Interviewer: The target is a proteinase inhibitor I42 chagasin domain-containing protein from Nocardia, possibly just one domain of it: MTGVLAAAAGCAATADPAPVSPELGTEFTLAPGETVRLDGDRLVVSFGDVPADSRCPAGADCVWEGDATVVTEVTAGGQRSRSELHTNSRFATGVTVGGYRIDLVSLRPSPPADGAVPAGDYRADLLVTRA

The starting design is a minibinder of 75 residues: GKILYRVKIEREDDLSMSEYINVKMIMRKGKRETVRFPRISKREFKAMANELLEEGRLESEESNKELKKILKELQ

Backbone model:
Amino acid sequence: MTGVLAAAAGCAATADPAPVSPELGTEFTLAPGETVRLDGDRLVVSFGDVPADSRCPAGADCVWEGDATVVTEVTAGGQRSRSELHTNSRFATGVTVGGYRIDLVSLRPSPPADGAVPAGDYRADLLVTRA
Amino acid sequence: GKILYRVKIEREDDLSMSEYINVKMIMRKGKRETVRFPRISKREFKAMANELLEEGRLESEESNKELKKILKELQ
């Protein structure tokens, strides 16, 4: 949710007002289970979950950079489709659906040295352009 | 130092039936050992495994043989 209203925790900072629909060509961030509407509600994009994450932990020195799979759901022209987007360019980092190109720009955070990213902590940075 | 790997499949799964696998990945650098349990797709595992074999990053010939066996099972 871009511009999501968030209560400041101990900092007195105020969040932006209610979510604003992102523009095509402008990056936006989704948390798992979040949905945004784009292009005048003609396009709906959801971040589902991350079923696989083998990325190199923050601060580690890995031979293999790894990959994470980000499940997205896209509704365009009344058709709903599920896509798996990857962080590693060896695999598909984006998809073309219904005249739109949806790209996974990044997935935050990197995994910790020991353990896994908690499911609710993921943030997918996405970019949608007209195909 | 050089990071060396030992990789095992964690789950008692029929590898032909599952798209994703849980992997125990042991990474050793000198005397330090880090153990990770990533969940990874079969496609991602194959890419990782081939890279580790090509770069000579497995800790032993037994680890080489084990990883190659897993790769064949994932075909």
């Amino acid at each position: 949710m871009t511009g999501v209203l968030a209560a400041a925790a101990g900092c007195a900072a105020t969040a932006d007002p209610a979510p604003v629909s992102p523009e095509l060509g402008t990056e936006f961030t989704l948390a798992p289970g979040e949905t945004v509407r784009l292009d005048g509600d003609r396009l709906v994009v959801s971040f589902g979950d991350v079923p696989a994450d083998s990325r190199c932990p923050a601060g580690a020195d890995c031979v293999w950079e790894g990959d994470a799979t980000v499940v997205t759901e896209v509704t365009a022209g009344g058709q709903r489709s599920r896509s798996e987007l990857h962080t590693n360019s060896r695999f598909a980092t984006g998809v073309t659906v219904g005249g739109y190109r949806i790209d996974l720009v990044s997935l935050r955070p990197s995994p910790p040295a020991d353990g896994a990213v908690p499911a609710g902590d993921y943030r997918a940075d996405l970019l949608v352009t007209r195909a | 130092g050089k990071i060396l790997y030992r990789v095992k499949i964690e789950r008692e799964d029929d590898l032909s039936m599952s798209e994703y696998i849980n992997v125990k990945m042991i990474m050793r650098k000198g005397k330090r050992e880090t153990v990770r349990f990533p969940r990874i797709s079969k496609r991602e595992f194959k890419a990782m495994a081939n890279e580790l074999l090509e770069e000579g990053r497995l800790e032993s010939e037994e680890s080489n043989k084990e990883l190659k066996k897993i790769l064949k099972e994932l075909q």

How does it sit on the target?

Designer: All structures and binding outcomes here are computed predictions, with nothing measured. Along the binder's strands, Tyr5 rests on target Val63, while Tyr20 lies against target Pro51 and Ala52 and hydrogen-bonds to Glu84. The binder's stretch from Arg36 to Ile40 follows the target loop from Pro51 to Pro57. Its second helix meets target Trp64 and Phe91, and its Arg57 reaches from a loop to target Val63.

Interviewer: Each round makes a mutation in the best binder so far, the template. What happens with arginine 57 to tyrosine?

Designer: It gives a large predicted gain and becomes the template. Both side chains touch target Val63, but an aromatic ring probably covers that hydrophobic residue better than a flexible, charged arginine. Elsewhere, binder Ile3 now reaches Val63, binder Lys29 forms a salt bridge with target Asp61, and binder Glu44 hydrogen-bonds to target Ser54, although binder Ile40 leaves target Trp64.

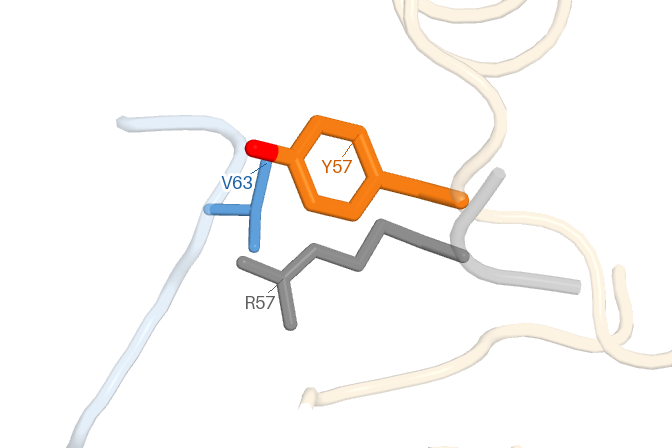
Arginine 57 to tyrosine beside target Val63, with the old side chain gray, the new one orange and target residues blue. Dashes in these pictures mark polar contacts in a single prediction; the text follows the consensus of the predictions, so the two can differ.

Interviewer: What about leucine 52 to methionine, in the second helix?

Designer: That is a predicted loss, so leucine stays. Leucine only grazes target Val63, and methionine finds no lasting contact with the target. So small a difference in contacts does not really explain the result.

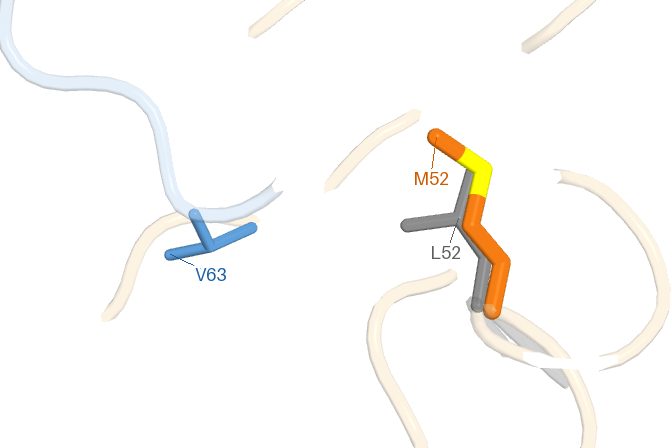
Leucine 52 to methionine, shown with target Val63.

Interviewer: And tyrosine 20 to histidine, on the second strand?

Designer: A large predicted loss follows. Tyrosine lies against target Pro51 and Ala52 while hydrogen-bonding to Glu84. With histidine, the binder cannot be placed reliably, so there are no new contacts to compare. The smaller, more polar ring may be unable to do both jobs.

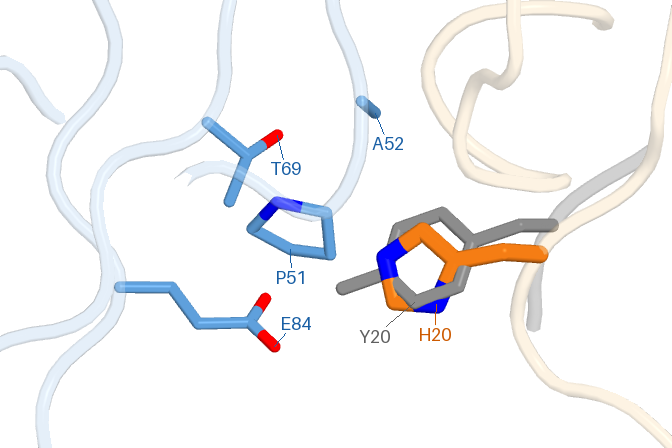
Tyrosine 20 to histidine, with target Pro51, Ala52, Thr69 and Glu84.

Interviewer: How does tyrosine 20 to methionine fare?

Designer: The predicted loss is again large, and the binder's position is uncertain. Methionine could in principle offer a nonpolar surface to target Pro51 and Ala52, but it has no flat ring and no hydroxyl for Glu84. Hydrophobicity alone seems insufficient here.

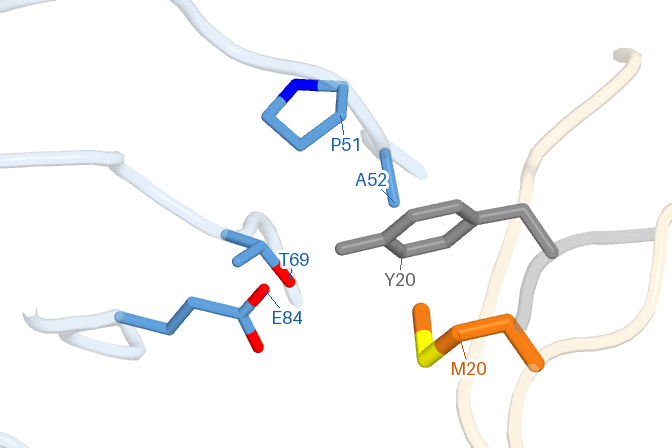
Tyrosine 20 to methionine, drawn with target Pro51, Ala52, Thr69 and Glu84.

Interviewer: What does arginine 39 to glycine do on the fourth strand?

Designer: It brings a predicted loss. In the template, this residue makes a main-chain hydrogen bond with the backbone of target Asp53, and glycine keeps it, so the contacts leave the loss unexplained. One possibility is that glycine's flexibility loosens the strand.

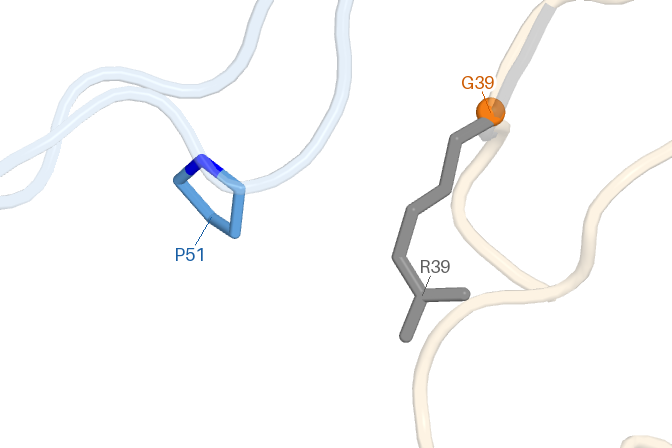
Arginine 39 to glycine, shown with target Pro51.

Interviewer: Suppose the mutation is tyrosine 20 to lysine?

Designer: The result is a large predicted loss, with no dependable placement of the binder. Lysine might be expected to pair with target Glu84, but its charge apparently cannot replace tyrosine's hydrogen bond and its fit against Pro51 and Ala52. Together with histidine and methionine, this suggests the site favors a ring bearing a hydroxyl.

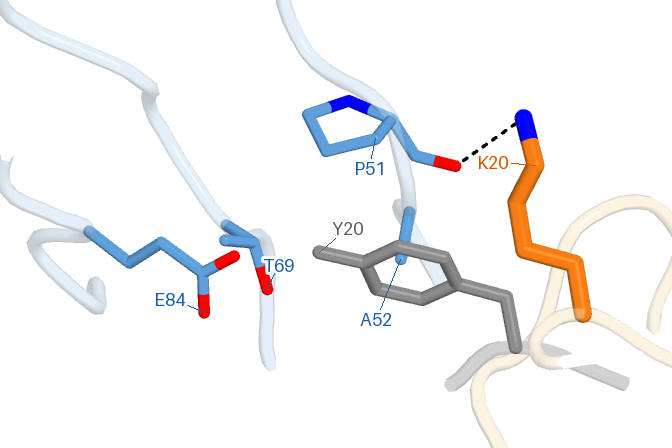
Tyrosine 20 to lysine, alongside target Pro51, Ala52, Thr69 and Glu84.

Interviewer: On the third strand, what comes of arginine 36 to lysine?

Designer: This too is a large predicted loss. Arginine hydrogen-bonds to the backbone of target Arg55 and leans on Pro57, whereas the lysine variant yields no trustworthy complex. Both are positive, so the difference probably lies in arginine's reach and its broad, flat guanidinium group.

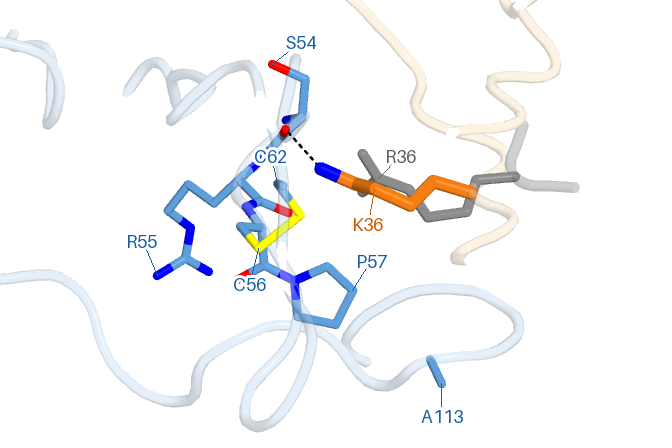
Arginine 36 to lysine, with target residues including Ser54, Arg55, Cys56 and Pro57.

Interviewer: And arginine 36 to proline?

Designer: Proline causes a large predicted loss and leaves the binding arrangement unresolved. It lacks the long side chain that reaches target Arg55 and Pro57. It also has no backbone amide hydrogen, so it may disturb the binder's own strand.

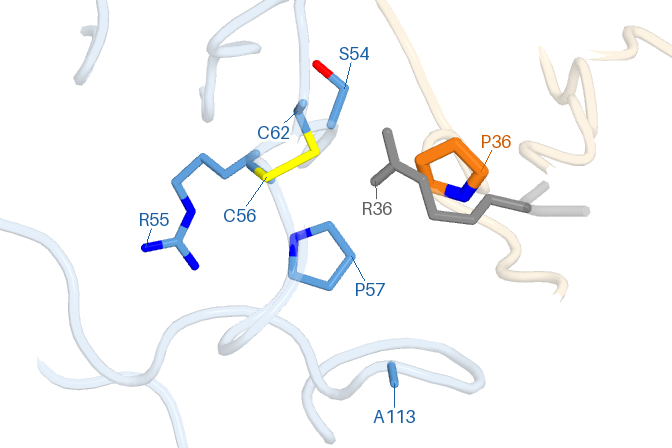
Arginine 36 to proline, with target residues including Ser54, Arg55, Pro57 and Cys62.

Interviewer: What about tyrosine 5 to phenylalanine, on the first strand?

Designer: There the predicted loss is large. Phenylalanine still sits against target Val63, but tyrosine's hydrogen bond to the Val63 backbone disappears. Since the side chains differ only by a hydroxyl, that bond is the likely reason. An oxygen on the edge of a ring can help fix its position in a way that nonpolar contact does not.

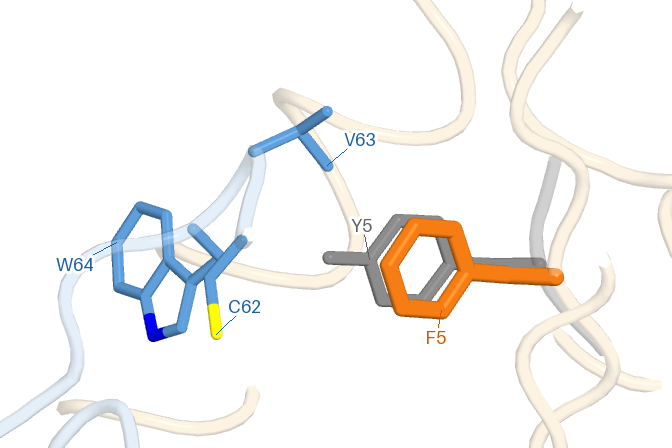
Tyrosine 5 to phenylalanine, beside target Cys62, Val63 and Trp64.

Interviewer: How does arginine 43 to lysine turn out in the second helix?

Designer: It earns a predicted gain, and Lys43 joins Tyr57 in the template. Arginine hydrogen-bonds to target His86 and touches Phe91. Lysine does both and also settles against His86, perhaps because its slimmer tip fits better beside those rings. The same swap is costly at binder position 36, so a conservative mutation has to be judged in its surroundings.

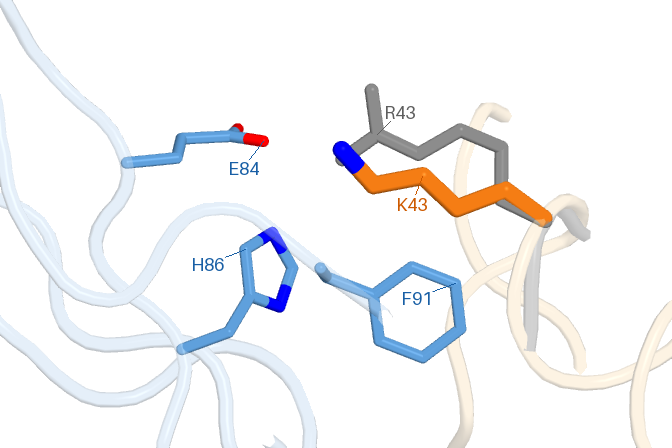
Arginine 43 to lysine, with target Glu84, His86 and Phe91.

Interviewer: On that template, what follows from leucine 52 to tyrosine?

Designer: A predicted loss. Leucine has no persistent target contact here, while tyrosine reaches target Val63 and Trp64. However, binder Tyr5 loses its hydrogen bonds to the backbone of those same residues. The new ring may crowd Tyr5, although that would not account for the loss with methionine. Leucine may simply suit the binder's fold better than either.

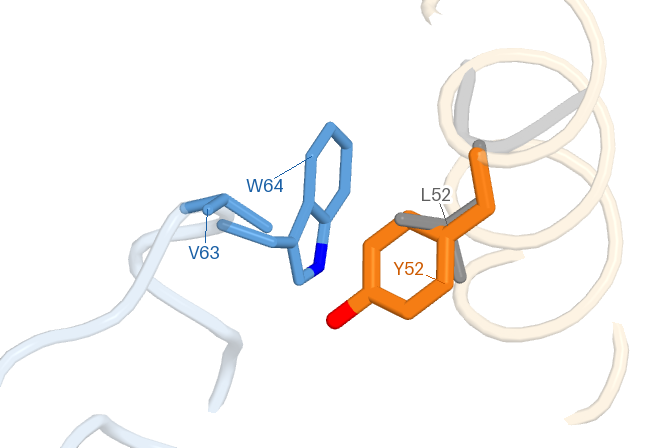
Leucine 52 to tyrosine, beside target Val63 and Trp64.

Interviewer: What does arginine 36 to proline do now that Lys43 is present?

Designer: It remains a large predicted loss, again without a reliable position for the binder. Lys43 apparently cannot make up for removing the arginine that holds target Arg55 and Pro57, or for any strain proline puts on the strand.

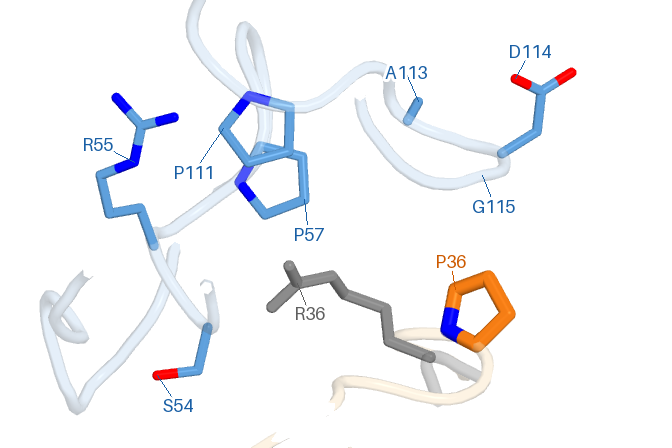
Arginine 36 to proline, with target residues including Arg55, Pro57, Pro111 and Ala113.

Interviewer: And glutamate 44 to alanine, in the second helix?

Designer: Predicted binding is essentially unchanged, and the template keeps glutamate. Glutamate hydrogen-bonds to target Ser54, Trp64 and the Asp67 backbone, and lies against Trp64, Gly66, Asp67 and Phe91. Alanine touches only Asp67 and Phe91. Binder Ile3 also leaves target Val63, binder Glu51 leaves Trp64, and binder Tyr5 loses its bond to the Trp64 backbone. But glutamate puts a negative charge near the negative Asp67, and relieving that repulsion may offset the missing contacts.

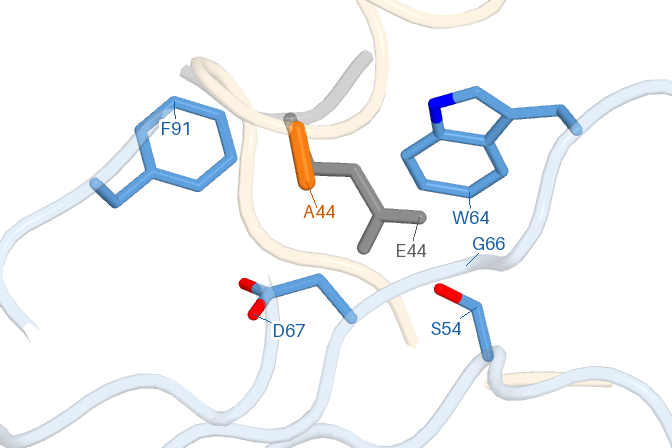
Glutamate 44 to alanine, with target Ser54, Trp64, Gly66, Asp67 and Phe91.

Interviewer: What happens with arginine 36 to phenylalanine?

Designer: This round shows a predicted loss, though a milder one than with lysine or proline. The ring keeps contact with target Pro57 but cannot hydrogen-bond to the Arg55 backbone. Binder Met27 picks up target Cys62, while binder Lys43 no longer rests against target His86. A flat side chain seems to preserve part of arginine's role.

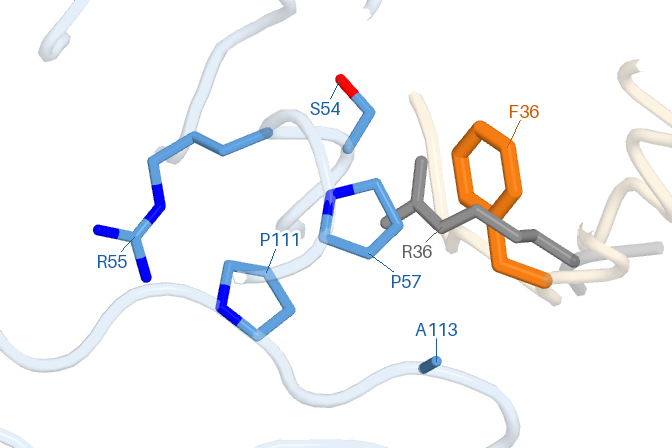
Arginine 36 to phenylalanine, with target Ser54, Arg55, Pro57, Pro111 and Ala113.

Interviewer: How about isoleucine 40 to arginine, on the fourth strand?

Designer: That mutation produces a large predicted loss. Isoleucine sits against target Ser54, whereas arginine makes no consistent target contact. Binder Ile3 also loses target Asp61, and binder Tyr5 loses its hydrogen bond to the target's Trp64 backbone. A long, charged side chain probably fits poorly where a compact, strand-favoring one sits.

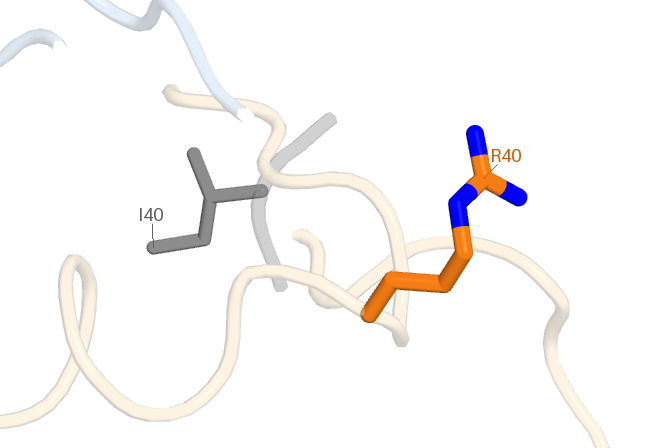
Isoleucine 40 to arginine, with the old binder laid onto the new pose and no target residue near enough to draw.

Interviewer: What does glutamate 51 to phenylalanine do in the second helix?

Designer: It delivers a predicted gain and enters the template. Glutamate touches target Trp64 and forms a salt bridge with Arg90. Phenylalanine gives up the bridge but covers both Val63 and Trp64. Burying this hydrophobic patch is plausibly worth more than a charge pair that must compete with water.

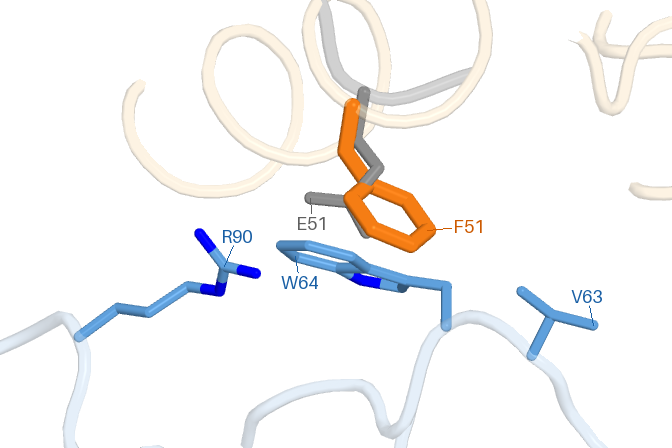
Glutamate 51 to phenylalanine, with target Val63, Trp64 and Arg90.

Interviewer: Which design ranks best overall?

Designer: The one combining arginine 57 to tyrosine, arginine 43 to lysine and glutamate 51 to phenylalanine. It shows a large predicted gain over the start, and its interface is modelled with confidence. Its sequence is: GKILYRVKIEREDDLSMSEYINVKMIMRKGKRETVRFPRISKKEFKAMANFLLEEGYLESEESNKELKKILKELQ

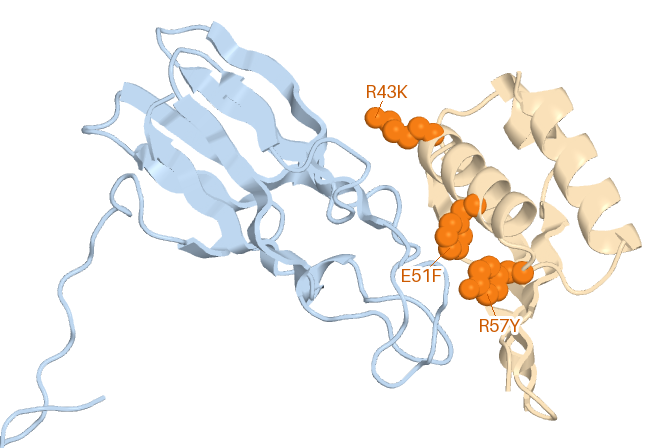
The whole final complex, with the target pale blue, the binder pale orange and the side chains that differ from the start as orange spheres.

Interviewer: So what does this target want from a binder?

Designer: The predictions favor nonpolar cover over target Val63 and Trp64, with aromatic rings at binder positions 51 and 57, alongside the binder's Ile3, Ala47 and Met48. They also favor side chains that combine close packing with a hydrogen bond: binder Tyr5 at the backbone of that patch, binder Tyr20 at target Pro51, Ala52 and Glu84, and binder Arg36 at target Arg55 and Pro57. Lysine is preferred to arginine at binder position 43, beside target His86 and Phe91, and compact isoleucine suits position 40, against target Ser54. Binder position 44 accepts either glutamate or alanine, despite glutamate's many contacts.

In the binder, the predictions argue against removing the Tyr5 hydroxyl, replacing Tyr20 or Arg36, or putting glycine at 39 or arginine at 40. They also prefer leucine at 52 to methionine or tyrosine. Extra cover on the target's hydrophobic patch appears most useful when it leaves the neighboring hydrogen bonds intact.